Notes on a minibinder against a Sphingomonas McjB-domain protein

The binder covers a largely nonpolar surface where strands meet neighbouring helices and loops, with charged side chains around the rim. The target is a microcin J25-processing protein McjB C-terminal domain-containing protein from Sphingomonas.

Target sequence, possibly a single domain: MSPKTAPRLEDFALFAEACAALTLASLAVRFWPFRWIVASTRIGAGRQTALDPAPIALAVRRASRRLPWRIVCFQEGLATHWMLRGRGGAAQLHYGVRSDADRLSAHVWVSLWGQPVIGEEQADPHRCVATFPTPPLDA

Starting binder, 63 residues: DDEFEYFIKILKIFVKNVHSKRFKKIKKRAKKVLAKKDISKEELFEIVMEVLKHIILYGADDN

Backbone model:
């Protein structure tokens, strides 16, 4: 039994989906107003209670290394978020900002049910200033 | 409150320190918001989020 070896067809399918999601995310971050990006974070019912995000995050990272244009944390986060939401996962997209002297940096990362999925390694130095979708008002 | 003042600080740092032509349009919008006498939290949130998007896309990302 070789649990570390995955079938190539299933891996290729996730990789292809990640390529498509990253392409759409790359277009969205350049051409969509922010309110459309926010609206897209609400896709799916978010009713799934069992979903392993690790293969999806891996597929996105692999696709990011292979696509021929610059892909940064925003496209990776948005693509991962959409792929999780499309599977019914209640993923959340987080925005953080770091203000250091007179310099600004920003970072995007994704969690699923409070667990890190992608981008969390660089989240610590950033103060989270927004999470999408936003929690319900009564929550 | 603290969040409102932090967002104002972010916009001021952005307007003062970012000079690239790619940011000309968003910088003009940020200056207009900062010049208003009564800035709503929603308007401030919207412009800050757009600024952060531009920084991620056109500035350095350390990941």
């Amino acid at each position: 039994m070789s649990p570390k070896t995955a079938p190539r067809l299933e891996d290729f399918a996730l990789f292809a989906e990640a390529c498509a999601a990253l392409t759409l995310a790359s277009l969205a971050v350049r051409f969509w107003p922010f309110r459309w990006i926010v609206a897209s974070t609400r896709i799916g019912a978010g009713r799934q209670t069992a979903l392993d995000p690790a293969p999806i995050a891996l597929a996105v990272r692999r696709a990011s290394r292979r696509l021929p244009w610059r892909i940064v944390c925003f496209q990776e986060g948005l693509a991962t978020h959409w792929m999780l939401r499309g599977r019914g996962g209640a993923a959340q997209l987080h925005y953080g900002v770091r203000s250091d002297a007179d310099r600004l940096s920003a970072h995007v990362w994704v969690s699923l049910w409070g667990q890190p999925v992608i981008g969390e390694e660089q989240a610590d130095p950033h103060r989270c200033v927004a999470t999408f979708p936003t929690p319900p008002l009564d929550a | 409150d603290d969040e409102f003042e932090y967002f104002i600080k972010i916009l001021k740092i952005f307007v003062k320190n970012v000079h690239s032509k790619r940011f000309k349009k968003i910088k003009k919008r940020a200056k207009k918001v900062l010049a208003k006498k009564d800035i709503s939290k929603e308007e401030l949130f919207e412009i800050v989020m757009e600024v952060l998007k531009h920084i991620i896309l056109y500035g350095a990302d350390d990941n």

The binder docks through its first and third helices. All structures and outcomes here are computed predictions, and real binding may differ. Each step mutates the working design, the best binder so far.

Step 1 puts glutamate in place of Tyr6, which lies against target Val97, Arg127 and Val129, and isoleucine in place of Leu52, which meets target Val97 and Ala106. Per the model, binding moves downward, and both are dropped. Glu6 forms a salt bridge with target Arg127 but leaves the valines, while Ile52 trades target Ala106 for Tyr95. Lost nonpolar cover may be the cost, though neither mutation is isolated.

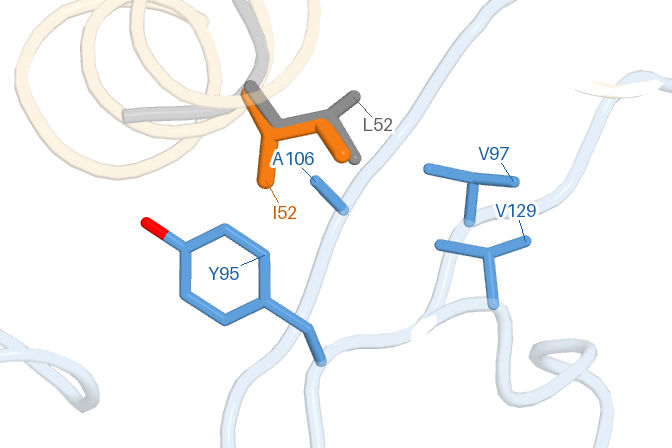
Isoleucine in place of Leu52 by target Tyr95, Val97 and Ala106, with the old side chain gray, the new orange and the target blue. Dashes in these pictures mark polar contacts in a single prediction; a bond that most other predictions lack is treated as absent in the text.

Step 2 puts lysine in place of Ile10, which rests on target Val97 and Leu104, and tyrosine in place of Phe14, which grazes that leucine. With these introduced, predicted binding is greatly weakened, and neither stays. Both new side chains only skim the target, and binder Tyr6 and Ile13 lose contacts. A charge probably suits this nonpolar patch poorly.

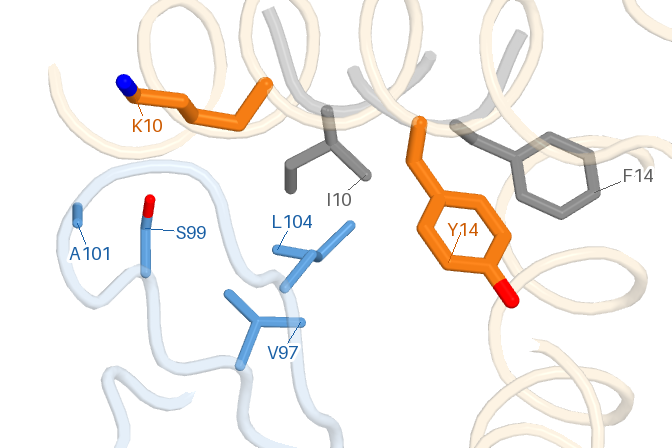
Lysine in place of Ile10 and tyrosine in place of Phe14, by target Val97 and Leu104.

Step 3 puts glycine in place of Leu52, removing the side chain that meets target Val97 and Ala106. The expected effect on affinity is beneficial, and Gly52 joins the working design. Glycine itself makes little contact, but the backbones of binder Met49 and Lys53 now hydrogen-bond to target Tyr95. Binder Phe14 reaches target Leu104, while Met49 leaves target Ala130. Removing bulk plausibly lets the helix settle closer than leucine or isoleucine allows.

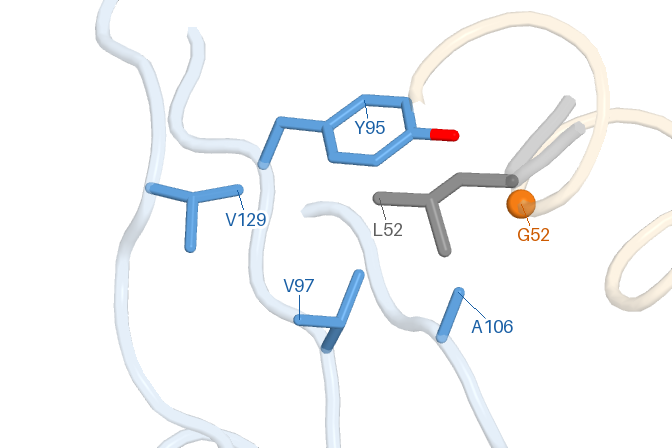
Glycine in place of Leu52, by target Tyr95, Val97 and Ala106.

Step 4 puts valine in place of Ile56, seated among target Val72, Cys73, Phe74, Ala106 and His107, and methionine in place of Asn63, which brushes target Arg103. Modelled binding falls, so both are discarded. Val56 loses target Cys73 and His107, and Met63 stays peripheral. Valine may underfill the pocket.

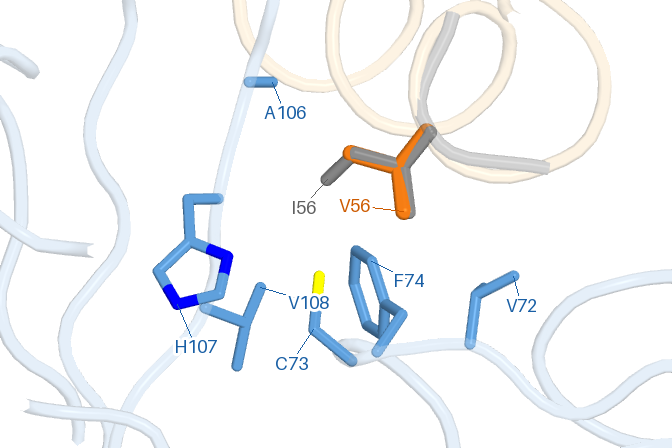
Valine in place of Ile56, by target Cys73, Phe74 and His107.

Step 5 puts aspartate in place of Ser40, a loop residue without lasting contacts, and arginine in place of Lys53, which lies on target Phe74 and hydrogen-bonds to target Tyr95 and the Val29 backbone. Predicted binding is essentially unchanged, and neither is kept. Arg53 adds a bond to the backbone of target Trp32, but binder Glu50 loses target Phe34, perhaps an even trade.

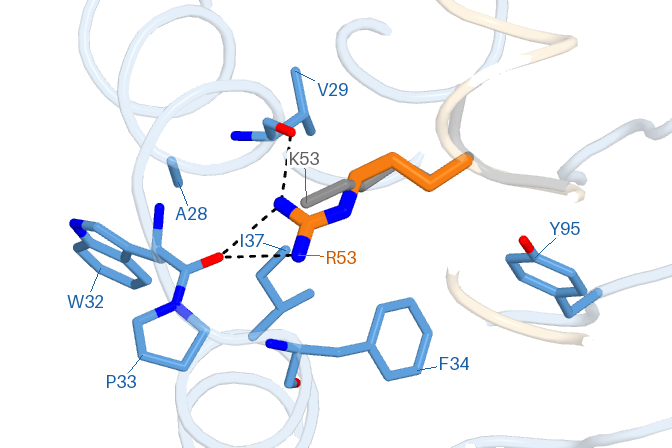
Arginine in place of Lys53, by target Val29, Trp32 and Phe34.

Step 6 puts tyrosine in place of Asn17, which hydrogen-bonds to the backbone of target Asp102, and phenylalanine in place of Ile56, in the pocket by target Phe74. The computed effect on affinity is strongly detrimental, and both are dropped. Tyr17 loses the hydrogen bond. Phe56 adds target Tyr95 and Val108, but binder Leu57 loses its bond to target Arg70, and binder Tyr6 leaves target Val97. The ring may be too large, though either mutation could be responsible.

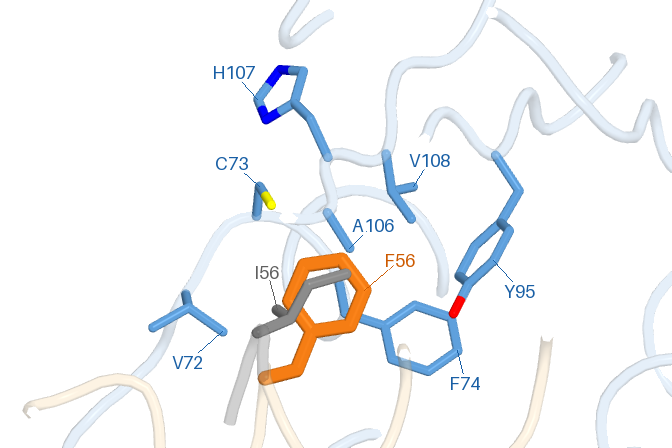
Phenylalanine in place of Ile56, by target Phe74, Tyr95 and Val108.

Step 7 puts arginine alone in place of Lys53, beside target Val29, Phe74 and Tyr95. Per the model, binding moves neither up nor down, so lysine stays. The bond to target Trp32 again appears as binder Glu50 releases target Phe34, which ties this exchange to arginine.

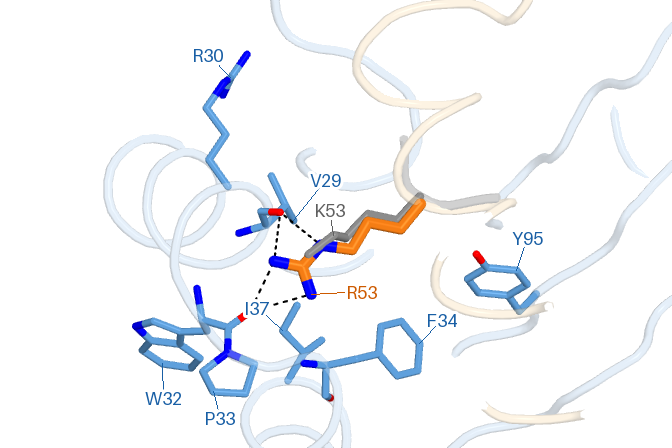
Arginine in place of Lys53, by target Trp32, Phe34 and Tyr95.

Step 8 puts arginine in place of Lys9, in faint contact with target Ser99. This leaves predicted binding about the same and is not retained. Arg9 finds no lasting partner, suggesting the position contributes little.

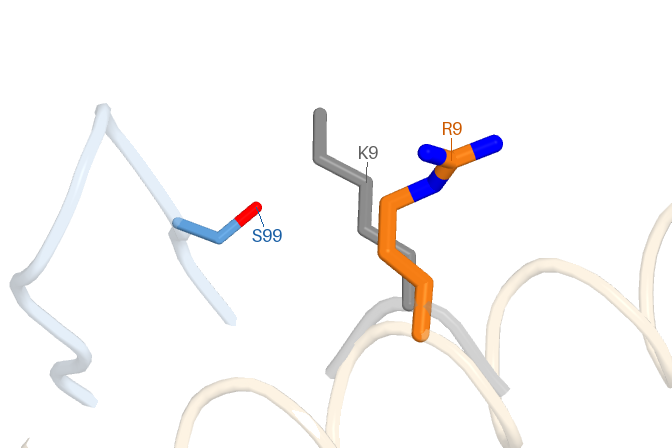
Arginine in place of Lys9, by target Ser99.

Step 9 puts proline in place of Asp2, salt-bridged to target Arg127, and methionine in place of Glu3, which skims target Arg127 and Val129. The expected effect on affinity is favorable, and both are carried forward. Pro2 gives up the salt bridge, Met3 settles on target Val129, and binder Lys53 gains packing against target Val29. Added nonpolar contact may help, as may proline's suitability for the start of a helix.

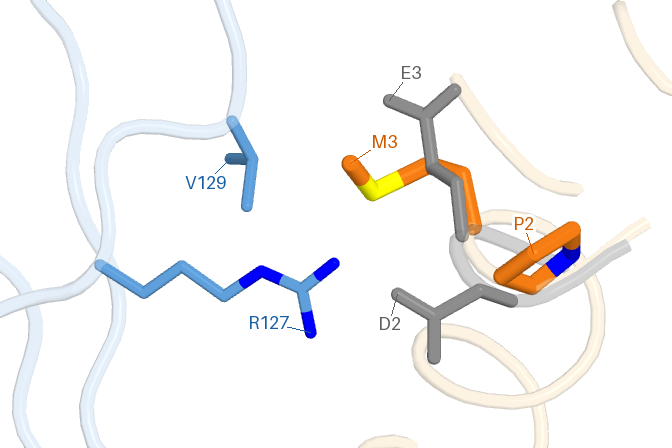
Proline in place of Asp2 and methionine in place of Glu3, by target Arg127 and Val129.

Step 10 puts alanine in place of Glu46, which just reaches target Arg35, and lysine in place of Asp61, a loop residue with no stable partner. Modelled binding holds level, and neither is adopted. Ala46 makes no lasting contact, and Lys61 sits near the like charge of target Arg70. Repulsion may offset new contacts from binder Gly52 and Ile55 to target Tyr95 and Ser105.

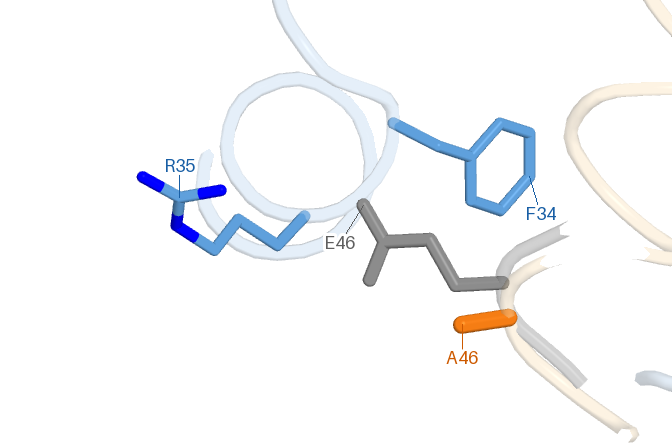
Alanine in place of Glu46, by target Phe34 and Arg35.

Step 11 puts tyrosine in place of Glu46, at the edge of target Arg35, and threonine in place of Val48, which grazes target Tyr95. With these introduced, predicted binding is improved, and both enter the working design. Tyr46 lies against target Phe34 and Arg35, Thr48 remains marginal, and binder Ile55 gains target Ser105. Aromatic rings pack well with phenylalanine and arginine, a likely explanation, though threonine's share is unresolved.

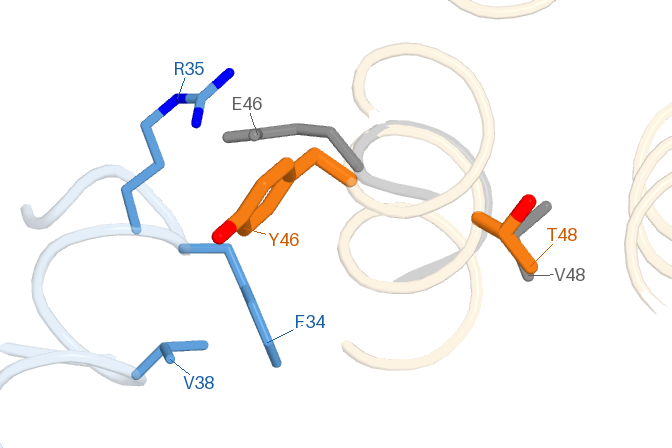
Tyrosine in place of Glu46 and threonine in place of Val48, by target Phe34 and Arg35.

Step 12 puts proline in place of Ala60, a loop residue brushing target Arg70. No effect on affinity is expected, and alanine stays. Pro60 only brushes target Leu104, probably too lightly to matter.

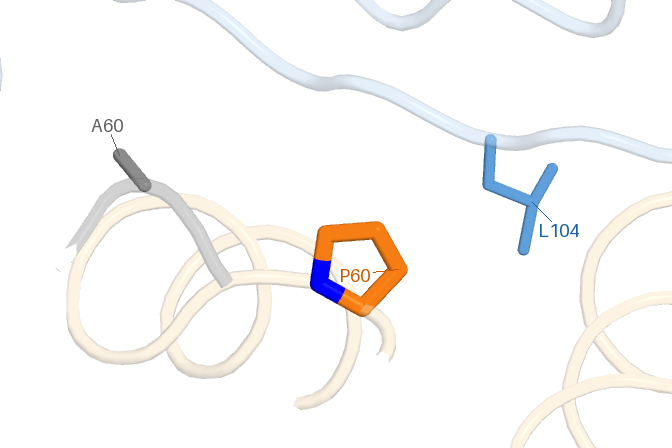
Proline in place of Ala60 by target Leu104, with the old binder overlaid on the new pose.

Step 13 puts aspartate in place of Glu43, which has no regular target partner. Per the model, binding neither rises nor falls, and glutamate remains. Asp43 keeps the charge and hardly reaches target Arg35.

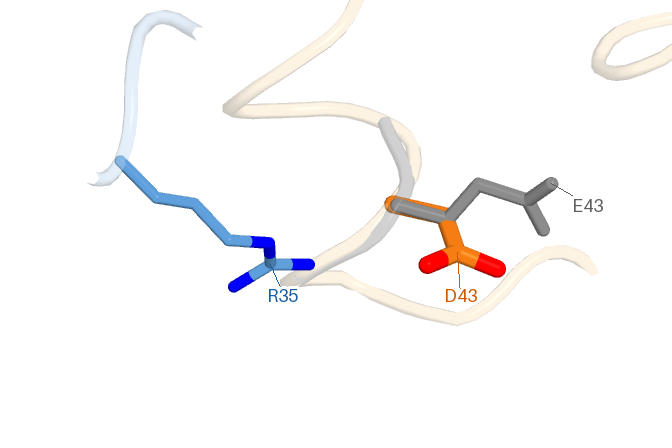
Aspartate in place of Glu43, by target Arg35.

Step 14 puts glutamine in place of Phe7, which covers target Val129, and arginine in place of Lys53, against target Val29 and Phe74. Together they weaken predicted binding and are dropped. Gln7 disengages and Arg53 repeats its earlier exchange, while binder Tyr6 and Met49 gain contacts with target Val97 and Val129. Since arginine alone is neutral in step 7, the missing ring is the likelier cause.

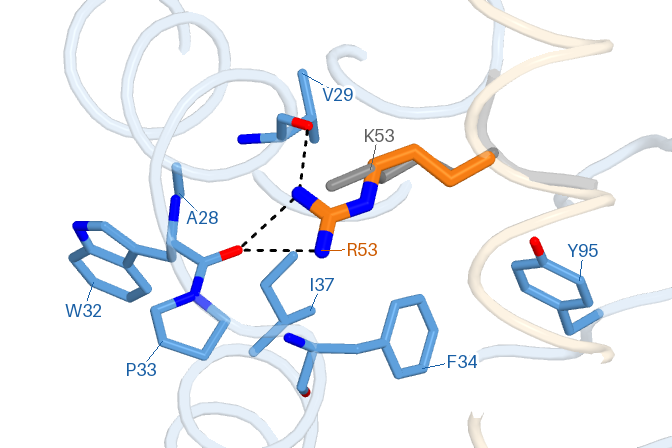
Arginine in place of Lys53, by target Val29, Trp32 and Tyr95.

Step 15 puts aspartate in place of Glu50, which contacts target Phe34 and hydrogen-bonds to its backbone, and arginine in place of Lys53, against target Val29 and Phe74. The expected effect on affinity is negligible, and neither is kept. Asp50 loses the bond, while Arg53 bonds to target Trp32 and covers target Phe34, possibly compensating.

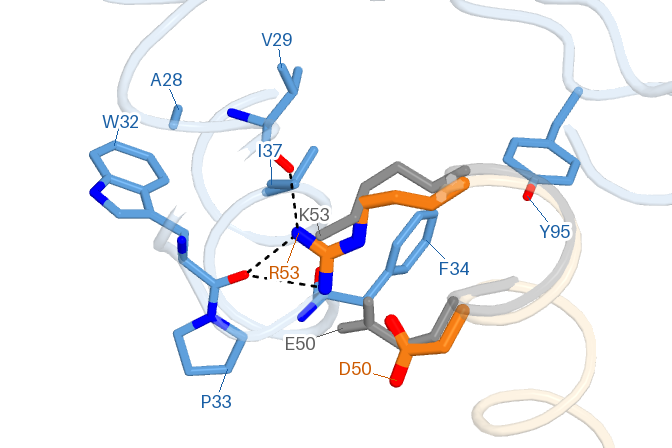
Aspartate in place of Glu50 and arginine in place of Lys53, by target Trp32 and Phe34.

Step 16 puts phenylalanine in place of Tyr6, which spans target Val97, Arg127 and Val129. Modelled binding stays level, and tyrosine remains. Phe6 keeps target Arg127 and Val129 but loses Val97, so the hydroxyl seems dispensable.

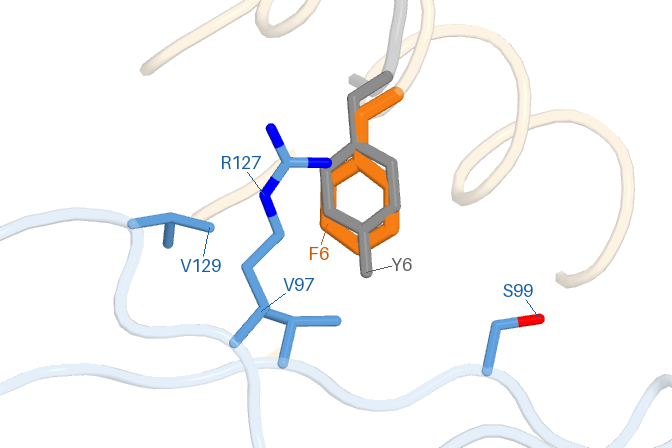
Phenylalanine in place of Tyr6, by target Val97, Arg127 and Val129.

The best design carries Pro2, Met3, Tyr46, Thr48 and Gly52. It is predicted to bind far better than the start, with a confidently modelled interface.

Final sequence: DPMFEYFIKILKIFVKNVHSKRFKKIKKRAKKVLAKKDISKEELFYITMEVGKHIILYGADDN

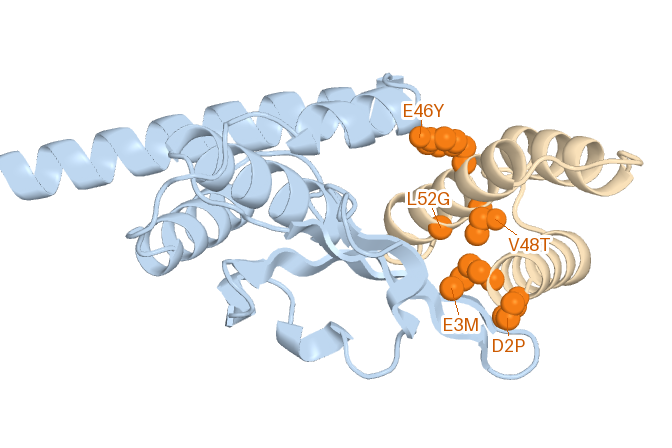
The final complex, with the target pale blue, the binder pale orange and mutated side chains as orange spheres.

The predictions favor a nonpolar face on the binder's first helix: Met3 and aromatic rings at positions 6 and 7 over target Val129, and Ile10, Ile13 and Phe14 around target Leu104. On the third helix they favor Tyr46 and Met49 against target Phe34, glycine at 52 so that nearby backbone can bond to target Tyr95, lysine or arginine at 53, and isoleucine at 56 in the pocket by target Phe74.

They disfavor designs with charge at binder positions 6 or 10, glutamine at 7, tyrosine at 17, or a smaller or larger residue at 56, although each warning comes from paired mutations. The swaps tried at peripheral positions 9, 40, 43 and 60 bring no predicted gain.